# Side-chain substitutions in a minibinder against a PadR domain

Target, a PadR N-terminal domain-containing transcription regulator from Actinomycetes: MSIRNGLLALLAERPMYGYQLRAEFESRTGSTWPLNIGQVYTTLRRLERDGLVEGDEDPGPQAPAGGEGRGIVYRLTAAGHAAARNWWTKPVSRRTAGRDELAIKLALAVTEARR

Starting minibinder, 71 residues: PDDDDDDDDEVVRIFVRIVRKLKKKGVDMDEKLRRLERAVRSNPGEYSDNLKRIYRIFKRAMRIYDEENRQ

A model of the two together, with the target as the first chain:
Amino acid sequence: MSIRNGLLALLAERPMYGYQLRAEFESRTGSTWPLNIGQVYTTLRRLERDGLVEGDEDPGPQAPAGGEGRGIVYRLTAAGHAAARNWWTKPVSRRTAGRDELAIKLALAVTEARR
Amino acid sequence: PDDDDDDDDEVVRIFVRIVRKLKKKGVDMDEKLRRLERAVRSNPGEYSDNLKRIYRIFKRAMRIYDEENRQ
Repeated sequence: MSIRNGLLALLAERPMYGYQLRAEFESRTGSTWPLNIGQVYTTLRRLERDGLVEGDEDPGPQAPAGGEGRGIVYRLTAAGHAAARNWWTKPVSRRTAGRDELAIKLALAVTEARR
Repeated sequence: PDDDDDDDDEVVRIFVRIVRKLKKKGVDMDEKLRRLERAVRSNPGEYSDNLKRIYRIFKRAMRIYDEENRQ
């Protein structure tokens, strides 16, 4: 399952609220892997525990109304940036379910908006 | 051939859907494919097989997309 790495790659482009992260992931992968908001926050909490992501209480105008992760902008730590760069440079494994990871990696690479 | 082609075929089918969505949003997918082709040419060594697989998948998906849209 490559959602973890996909979210790291998205946050490497810019900080985002959790709802933005979900929407961006689905938009850039053509909704091929439906991602609910609960999966996003569970993944973000895990990434925080691993020291790769941190949340900042910055309730900008885009703060979600739903309560979960409201007003928290997520960003990569230095370790998170290193992990994202490492993911982009590693070959995708052929031995397991690397097909999804390869498709996600391709989708995110071709949709990188920052020129 | 055991099972390698099956894996790539499924990824190609997935990516055709993604290509369709991205082209509707105005992404220049032909430019992206050309950039990947340059990367494959520039890295003949240790990254060669992985980049070639990625390029082949992307190119196949674009071809299928084009064929579907001619009809």

The site spans target residues S27 to W33 and much of W88 to R114. It includes a loop from K90 to R95 and a helix bearing R99 and the nonpolar L102, A103, L106, A107, A109 and V110.

All structures and outcomes here are computed predictions, untested by experiment. Each mutant is made from, and compared with, the current lead, meaning the best design so far. The first lead is the starting design, a three-helix protein with no reliable placement on the target.

## E10->L + K32->R + Y47->R

Q: None of these binder residues has a known target partner. What comes of changing a charged or polar residue in each helix?

A: Predicted binding is about the same, and the lead stays. The binder's placement remains uncertain.

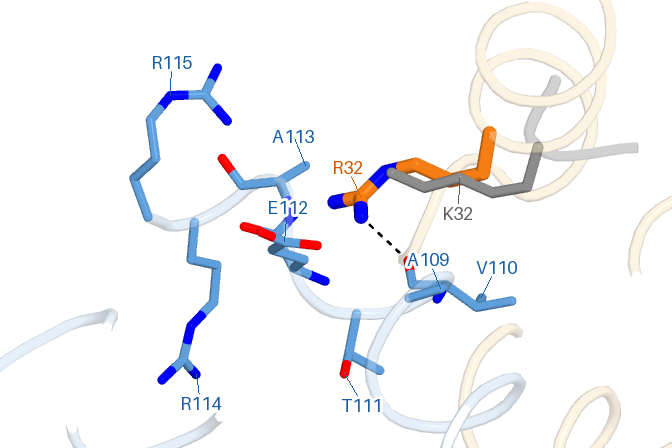
K32->R is shown with target A109 to R115, with the old side chain gray, the new one orange and target residues blue. In every panel, a dashed line is a polar contact in that particular model; the description keeps to bonds found in a majority of the models.

## D7->Q + I18->R + E31->Y + R53->Y

Q: What if the opening loop loses an acid, helix 1 gains an arginine, and helices 2 and 3 gain tyrosines?

A: The mutant ranks worse and is dropped. It has no dependable pose to explain why.

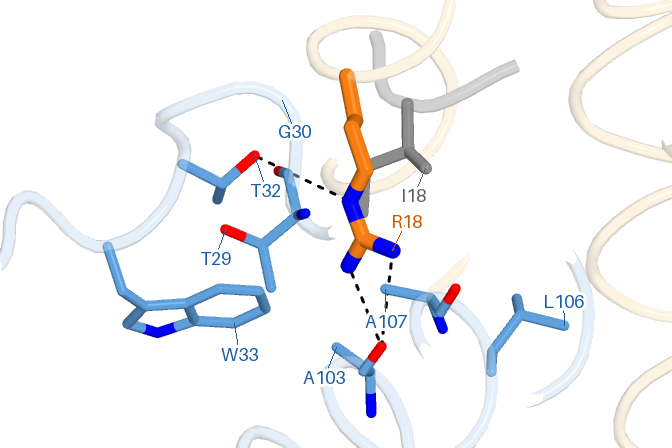
I18->R is shown with target T32, W33, A103, L106 and A107.

## L22->H + V27->I + E31->T + N50->H

Q: How do histidines in helices 1 and 3, a larger loop residue and one less acid in helix 2 fare?

A: Predicted affinity hardly moves, and the lead stands. No clear interface emerges.

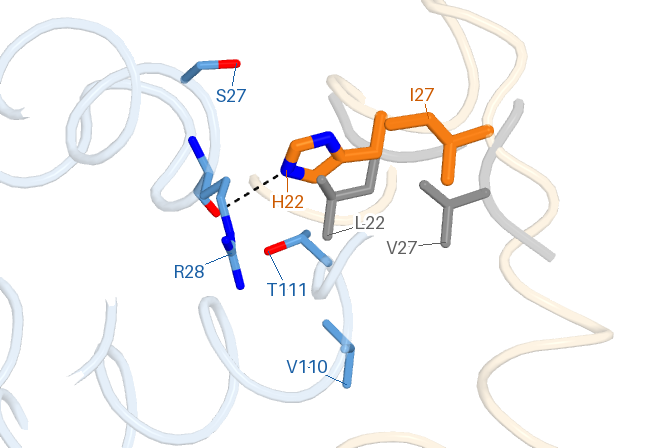
L22->H + V27->I is shown with target S27, R28, V110 and T111.

## D7->Q + L22->V + E31->W

Q: What follows from neutralizing the loop acid, shortening L22 and putting tryptophan in helix 2?

A: The mutant ranks about level and is not kept. Its docking is still unresolved.

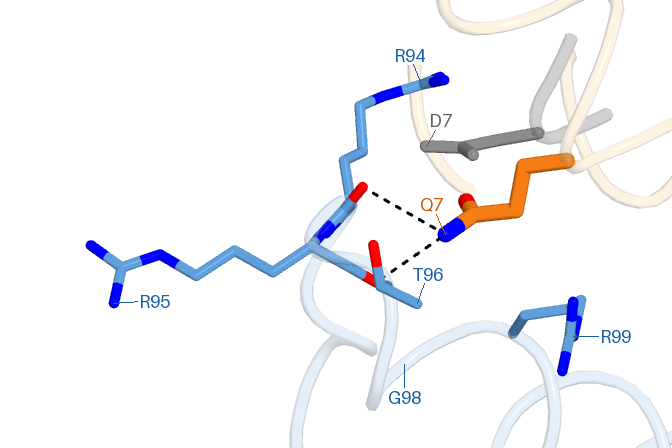
D7->Q is shown with target R94, R95 and R99.

## F15->W + K21->Y + D49->N

Q: Helix 1 gains aromatic bulk and helix 3 loses a charge. What is the effect?

A: This is expected to be a weaker binder, so the lead stays. No trustworthy contacts reveal a cause.

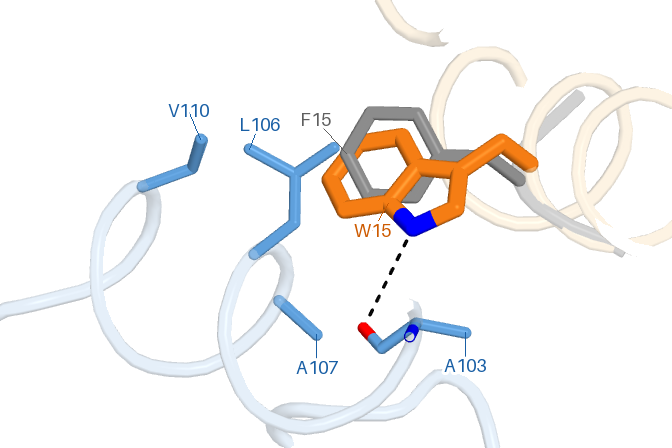
F15->W is shown with target A103, L106, A107 and V110.

## D7->E + F15->Y + I18->E + R35->E

Q: What happens when the loop acid lengthens, F15 gains a hydroxyl, and helices 1 and 2 gain acids?

A: Predicted affinity falls, and the mutant is discarded. Making helix 1 more polar may contribute, though the pose is too uncertain to tell.

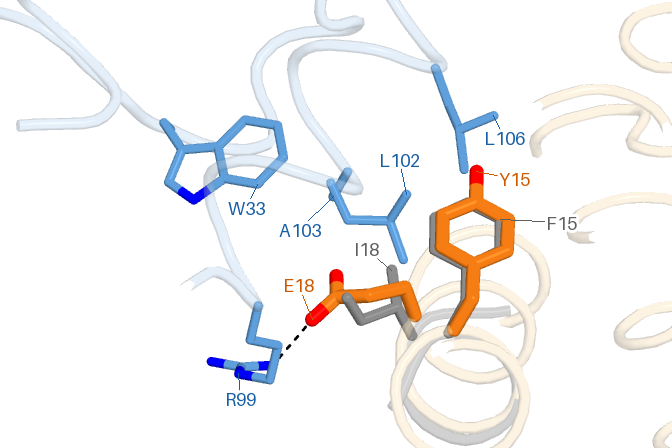
I18->E + F15->Y is shown with target W33, R99, A103 and L106, with the old binder overlaid on the new pose.

## K32->S + R53->K + I57->M

Q: How does a small polar residue in helix 2, with two conservative substitutions in helix 3, compare?

A: Predicted binding is essentially unchanged, as is the lead. The binder still finds no definite position.

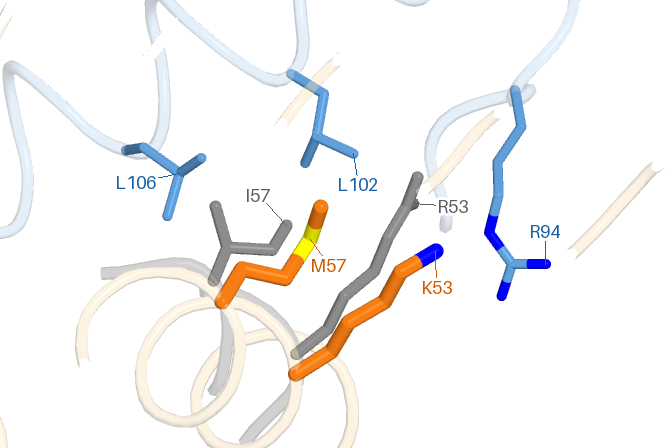
R53->K + I57->M is shown with target R94, L102 and L106, with the old binder overlaid on the new pose.

## E10->R + K32->F + R35->I + Y47->F

Q: What results from reversing a charge in helix 1 and making helices 2 and 3 more hydrophobic?

A: It ranks worse and is set aside. Without a credible pose, the reason is unknown.

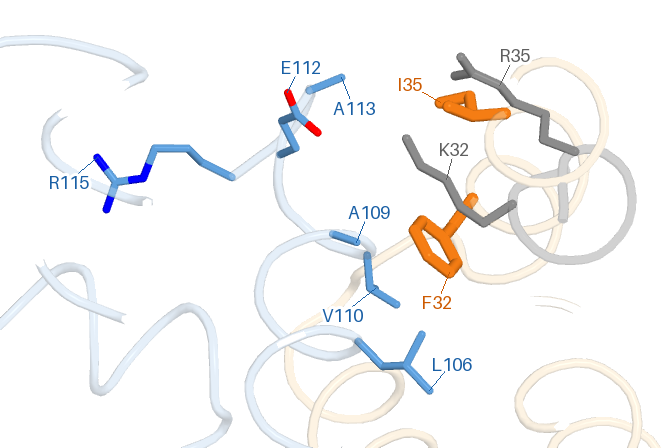
K32->F + R35->I is shown with target L106, A109, V110 and A113.

## E10->Q + F15->I + I54->V

Q: Helix 1 loses a charge and a ring, while I54 in helix 3 shrinks. How does the mutant do?

A: Predicted affinity holds roughly steady, and the starting design remains the lead. Placement is again unclear.

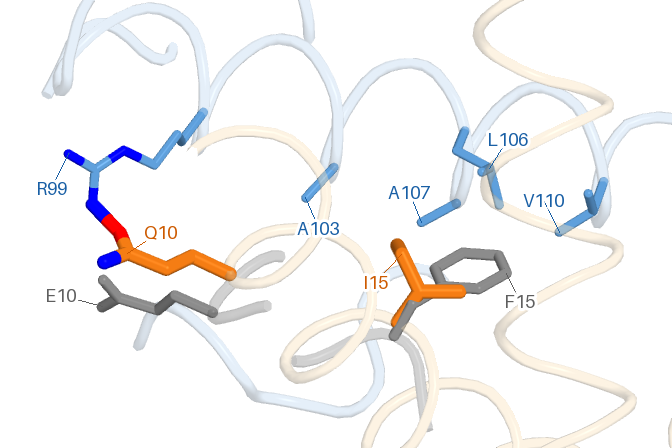
F15->I + E10->Q is shown with target R99, A103, L106 and V110.

## D7->F + K25->R + V40->A

Q: These residues have no established partners either. What do an aromatic loop residue, arginine in helix 1 and a smaller residue in helix 2 bring?

A: Predicted binding is stronger, and this becomes the current lead, now with a well-defined pose. Binder F7 lies against target V92, S93, R94, G98, R99 and L102. Binder R25 hydrogen-bonds to target S27, while A40 makes no lasting contact. The ring plausibly anchors the loop on nonpolar surface that suits aspartate poorly, but its share is not isolated.

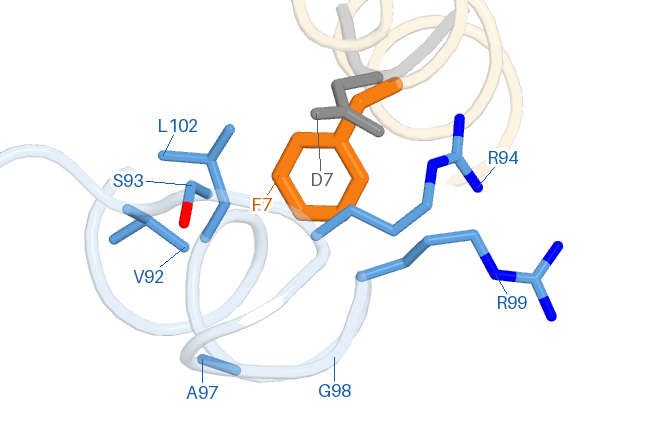
D7->F is shown with target V92, R94, R99 and L102, with the old binder overlaid on the new pose.

## K21->A + K32->Q + Y47->A

Q: Binder K21, K32 and Y47, one in each helix, rest on target G30, V110 and T89 respectively. What does replacing them do?

A: Predicted affinity falls sharply, and the mutant is dropped. The defined pose disappears. Lysine stems and tyrosine rings supply packing surface, so trimming them together may remove too much support.

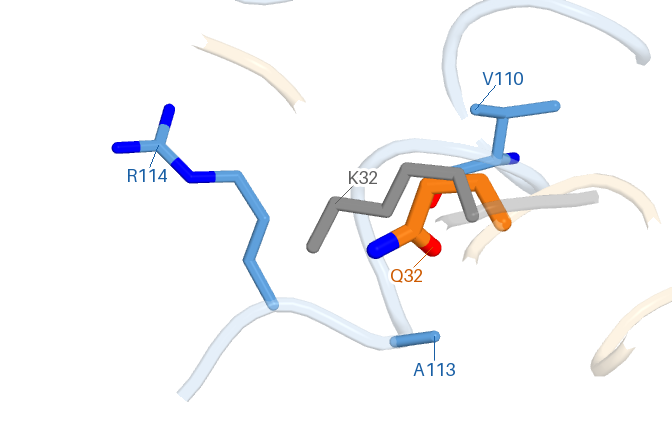
K32->Q is shown with target V110, A113 and R114.

## F7->Y + E10->P + F15->G

Q: Binder F7 covers the patch from target V92 to L102. In helix 1, E10 forms a salt bridge with target R99, and F15 meets L106, A107 and V110. How does changing all three turn out?

A: The mutant ranks better and takes the lead. Y7 and G15 have no stable target contacts, and P10 touches target R94. Binder I14 and I18 now reach target A103, and I18 also reaches L106, while V11 leaves R99 and A103. Removing the F15 ring may let helix 1 settle differently, but the contacts explain the gain only partly.

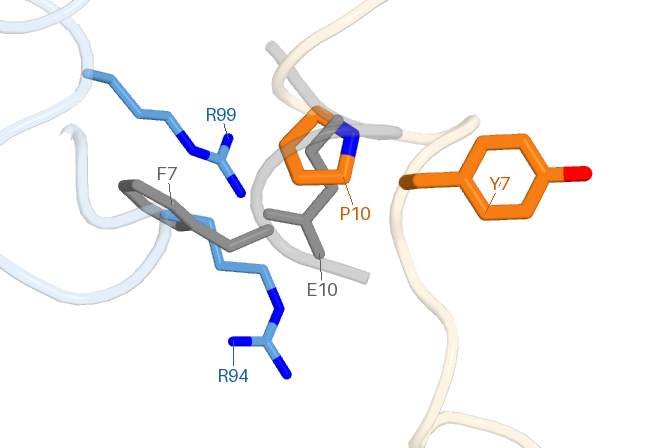
F7->Y + E10->P is shown with target R94 and R99, with the old binder overlaid on the new pose.

## V11->D + A39->R + R53->V

Q: Binder V11 in helix 1 touches target R94 and L102, A39 in helix 2 touches R115, and R53 in helix 3 grazes P91 and V92. What does redistributing charge do?

A: This is expected to be a stronger binder and is carried forward. R39 hydrogen-bonds to the target A109 backbone and lies along E112 and R115. V53 sits against target V92, while D11 only brushes L102 and L106. Binder N50 also gains a hydrogen bond to the target T89 backbone, and L36 and I57 meet V110 and L106 respectively. Arginine's reach and valine's nonpolar fit may both help.

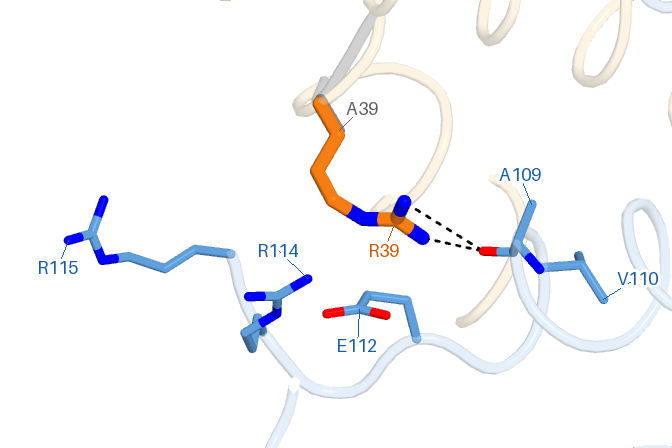
A39->R is shown with target A109, E112, R114 and R115.

## G15->M + R25->N + I54->L + F58->L

Q: In helix 1, G15 has no regular partner and R25 hydrogen-bonds to target S31. In helix 3, I54 contacts target V92, L106 and A109, and F58 contacts L106 and V110. What is the combined effect?

A: Predicted binding is much weaker, so the lead stays. M15 reaches target L106 and L58 keeps the old partners, but N25 loses touch. L54 shifts to target K105 and L106, and binder I14 and I18 leave A103. The lost hydrogen bond and altered hydrophobic fit are likely costs, although neither is tested alone.

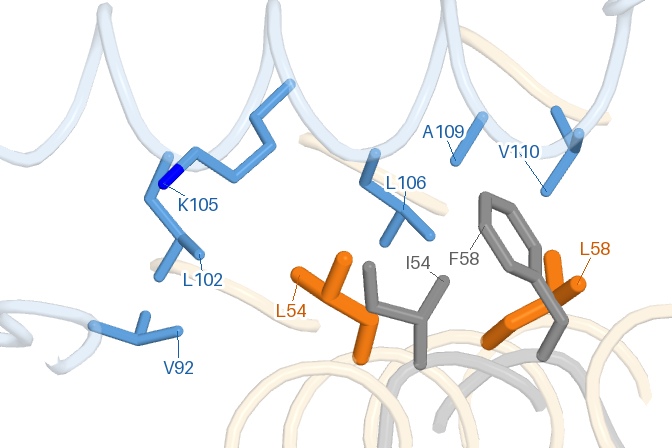
I54->L + F58->L is shown with target V92, K105, L106, A109 and V110.

## K21->R + R39->Q + N50->L + I54->S

Q: Binder K21 touches target T32, R39 bonds to the A109 backbone, and I54 fits among V92, L106 and A109. In helix 3, N50 hydrogen-bonds to the backbone of target W88, T89 and K90. How do their replacements fare?

A: The mutant ranks far worse and is discarded. R21, Q39 and S54 bond to the target backbone at S31, R114 and L106 respectively. L50 touches target W88 and K105 but has no polar group to replace the asparagine's bonds, and S54 loses V92 and A109. Binder M29 and K32 also leave target V110. The new bonds apparently cannot make up for these losses.

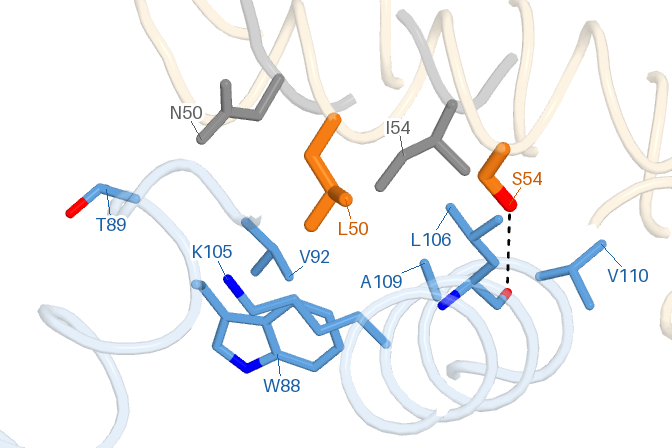
N50->L + I54->S is shown with target W88, T89, V92, K105 and L106.

## D6->E + K32->R + N50->S + F58->L

Q: Binder D6, in the opening loop, has no consistent partner. K32 and F58 touch target V110, F58 also touches L106, and N50 grips the W88 to V92 stretch. What do these fairly conservative substitutions yield?

A: Predicted affinity falls, and the lead is retained. E6 remains free, R32 adds a bond to the target T111 backbone, and L58 keeps the same partners. S50 still bonds to target W88 and T89 but loses K90, P91 and V92. Serine may be too short here, though the smaller residue at 58 could also matter.

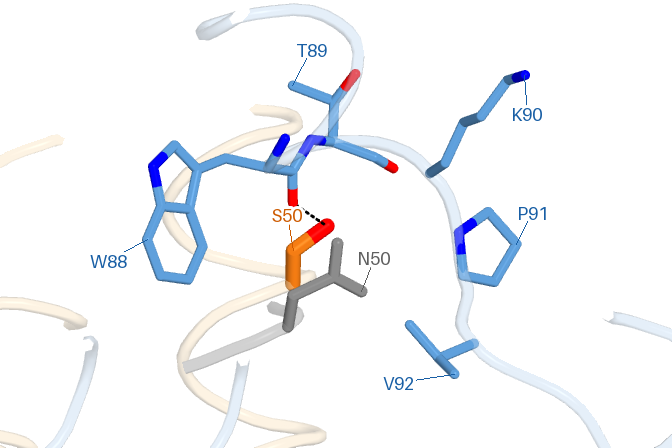
N50->S is shown with target W88 to V92.

## D3->E + Y7->F + P10->E + G15->M

Q: In the current lead, D3 and Y7 in the opening loop and P10 and G15 in helix 1 all lack persistent target contacts. What happens when they change together?

A: Predicted binding is stronger, making this the lead. F7 meets target V92 and L102, E10 lies against R99, and M15 contacts A103 and L106, while E3 stays free. Binder D6 gains a bond to the target R94 backbone, and D8 forms a salt bridge with R99. Nonpolar packing and charge pairing probably both contribute. G15->M also appears in a much weaker predicted binder above, so its own effect is unresolved.

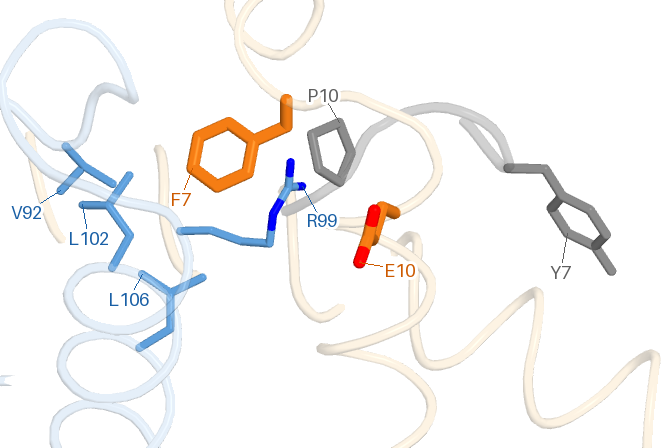
Y7->F + P10->E is shown with target V92, R99, L102 and L106, with the old binder overlaid on the new pose.

## The resulting design

This last lead is the overall best, ranking far better than the start and having a confidently modelled interface. Its net substitutions are D3->E + D7->F + V11->D + F15->M + K25->R + A39->R + V40->A + R53->V.

Final sequence: PDEDDDFDDEDVRIMVRIVRKLKKRGVDMDEKLRRLERRARSNPGEYSDNLKVIYRIFKRAMRIYDEENRQ

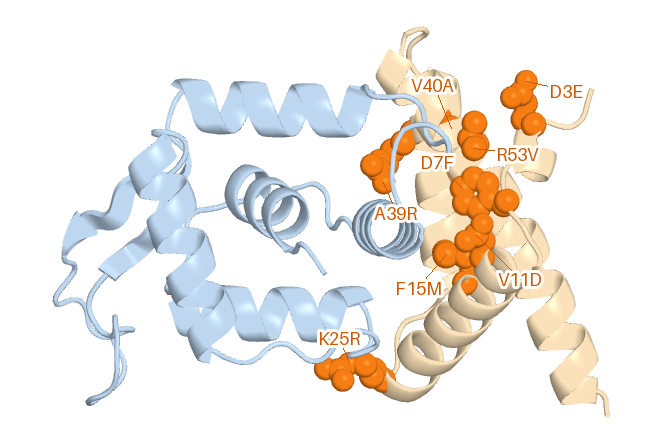
The final complex shows the target in pale blue, the binder in pale orange and side chains that differ from the start as orange spheres.

## What this target wants from a binder

The predictions favor hydrophobic side chains along the target helix from L102 to V110. Binder M15, I18, L36, I54, I57 and F58 provide them, while F7 and V53 cover target V92 in the neighboring loop.

Around this core, they favor specific polar partners. Asparagine at binder position 50 bonds to the target backbone at W88, T89, K90 and V92. Arginine at 39 reaches the target A109 backbone and pairs with E112, and arginine at 25 bonds to S31. Binder acids complement the target's arginines, with D8 and D11 pairing with R99, and D11 also with R94.

The predictions argue against trimming binder K21, K32 and Y47 together. They also disfavor combinations that replace N50, I54 or F58, or shorten R25 or R39, once the binder is docked. Because every mutant carries several substitutions, these preferences are inferences from groups rather than verdicts on single residues.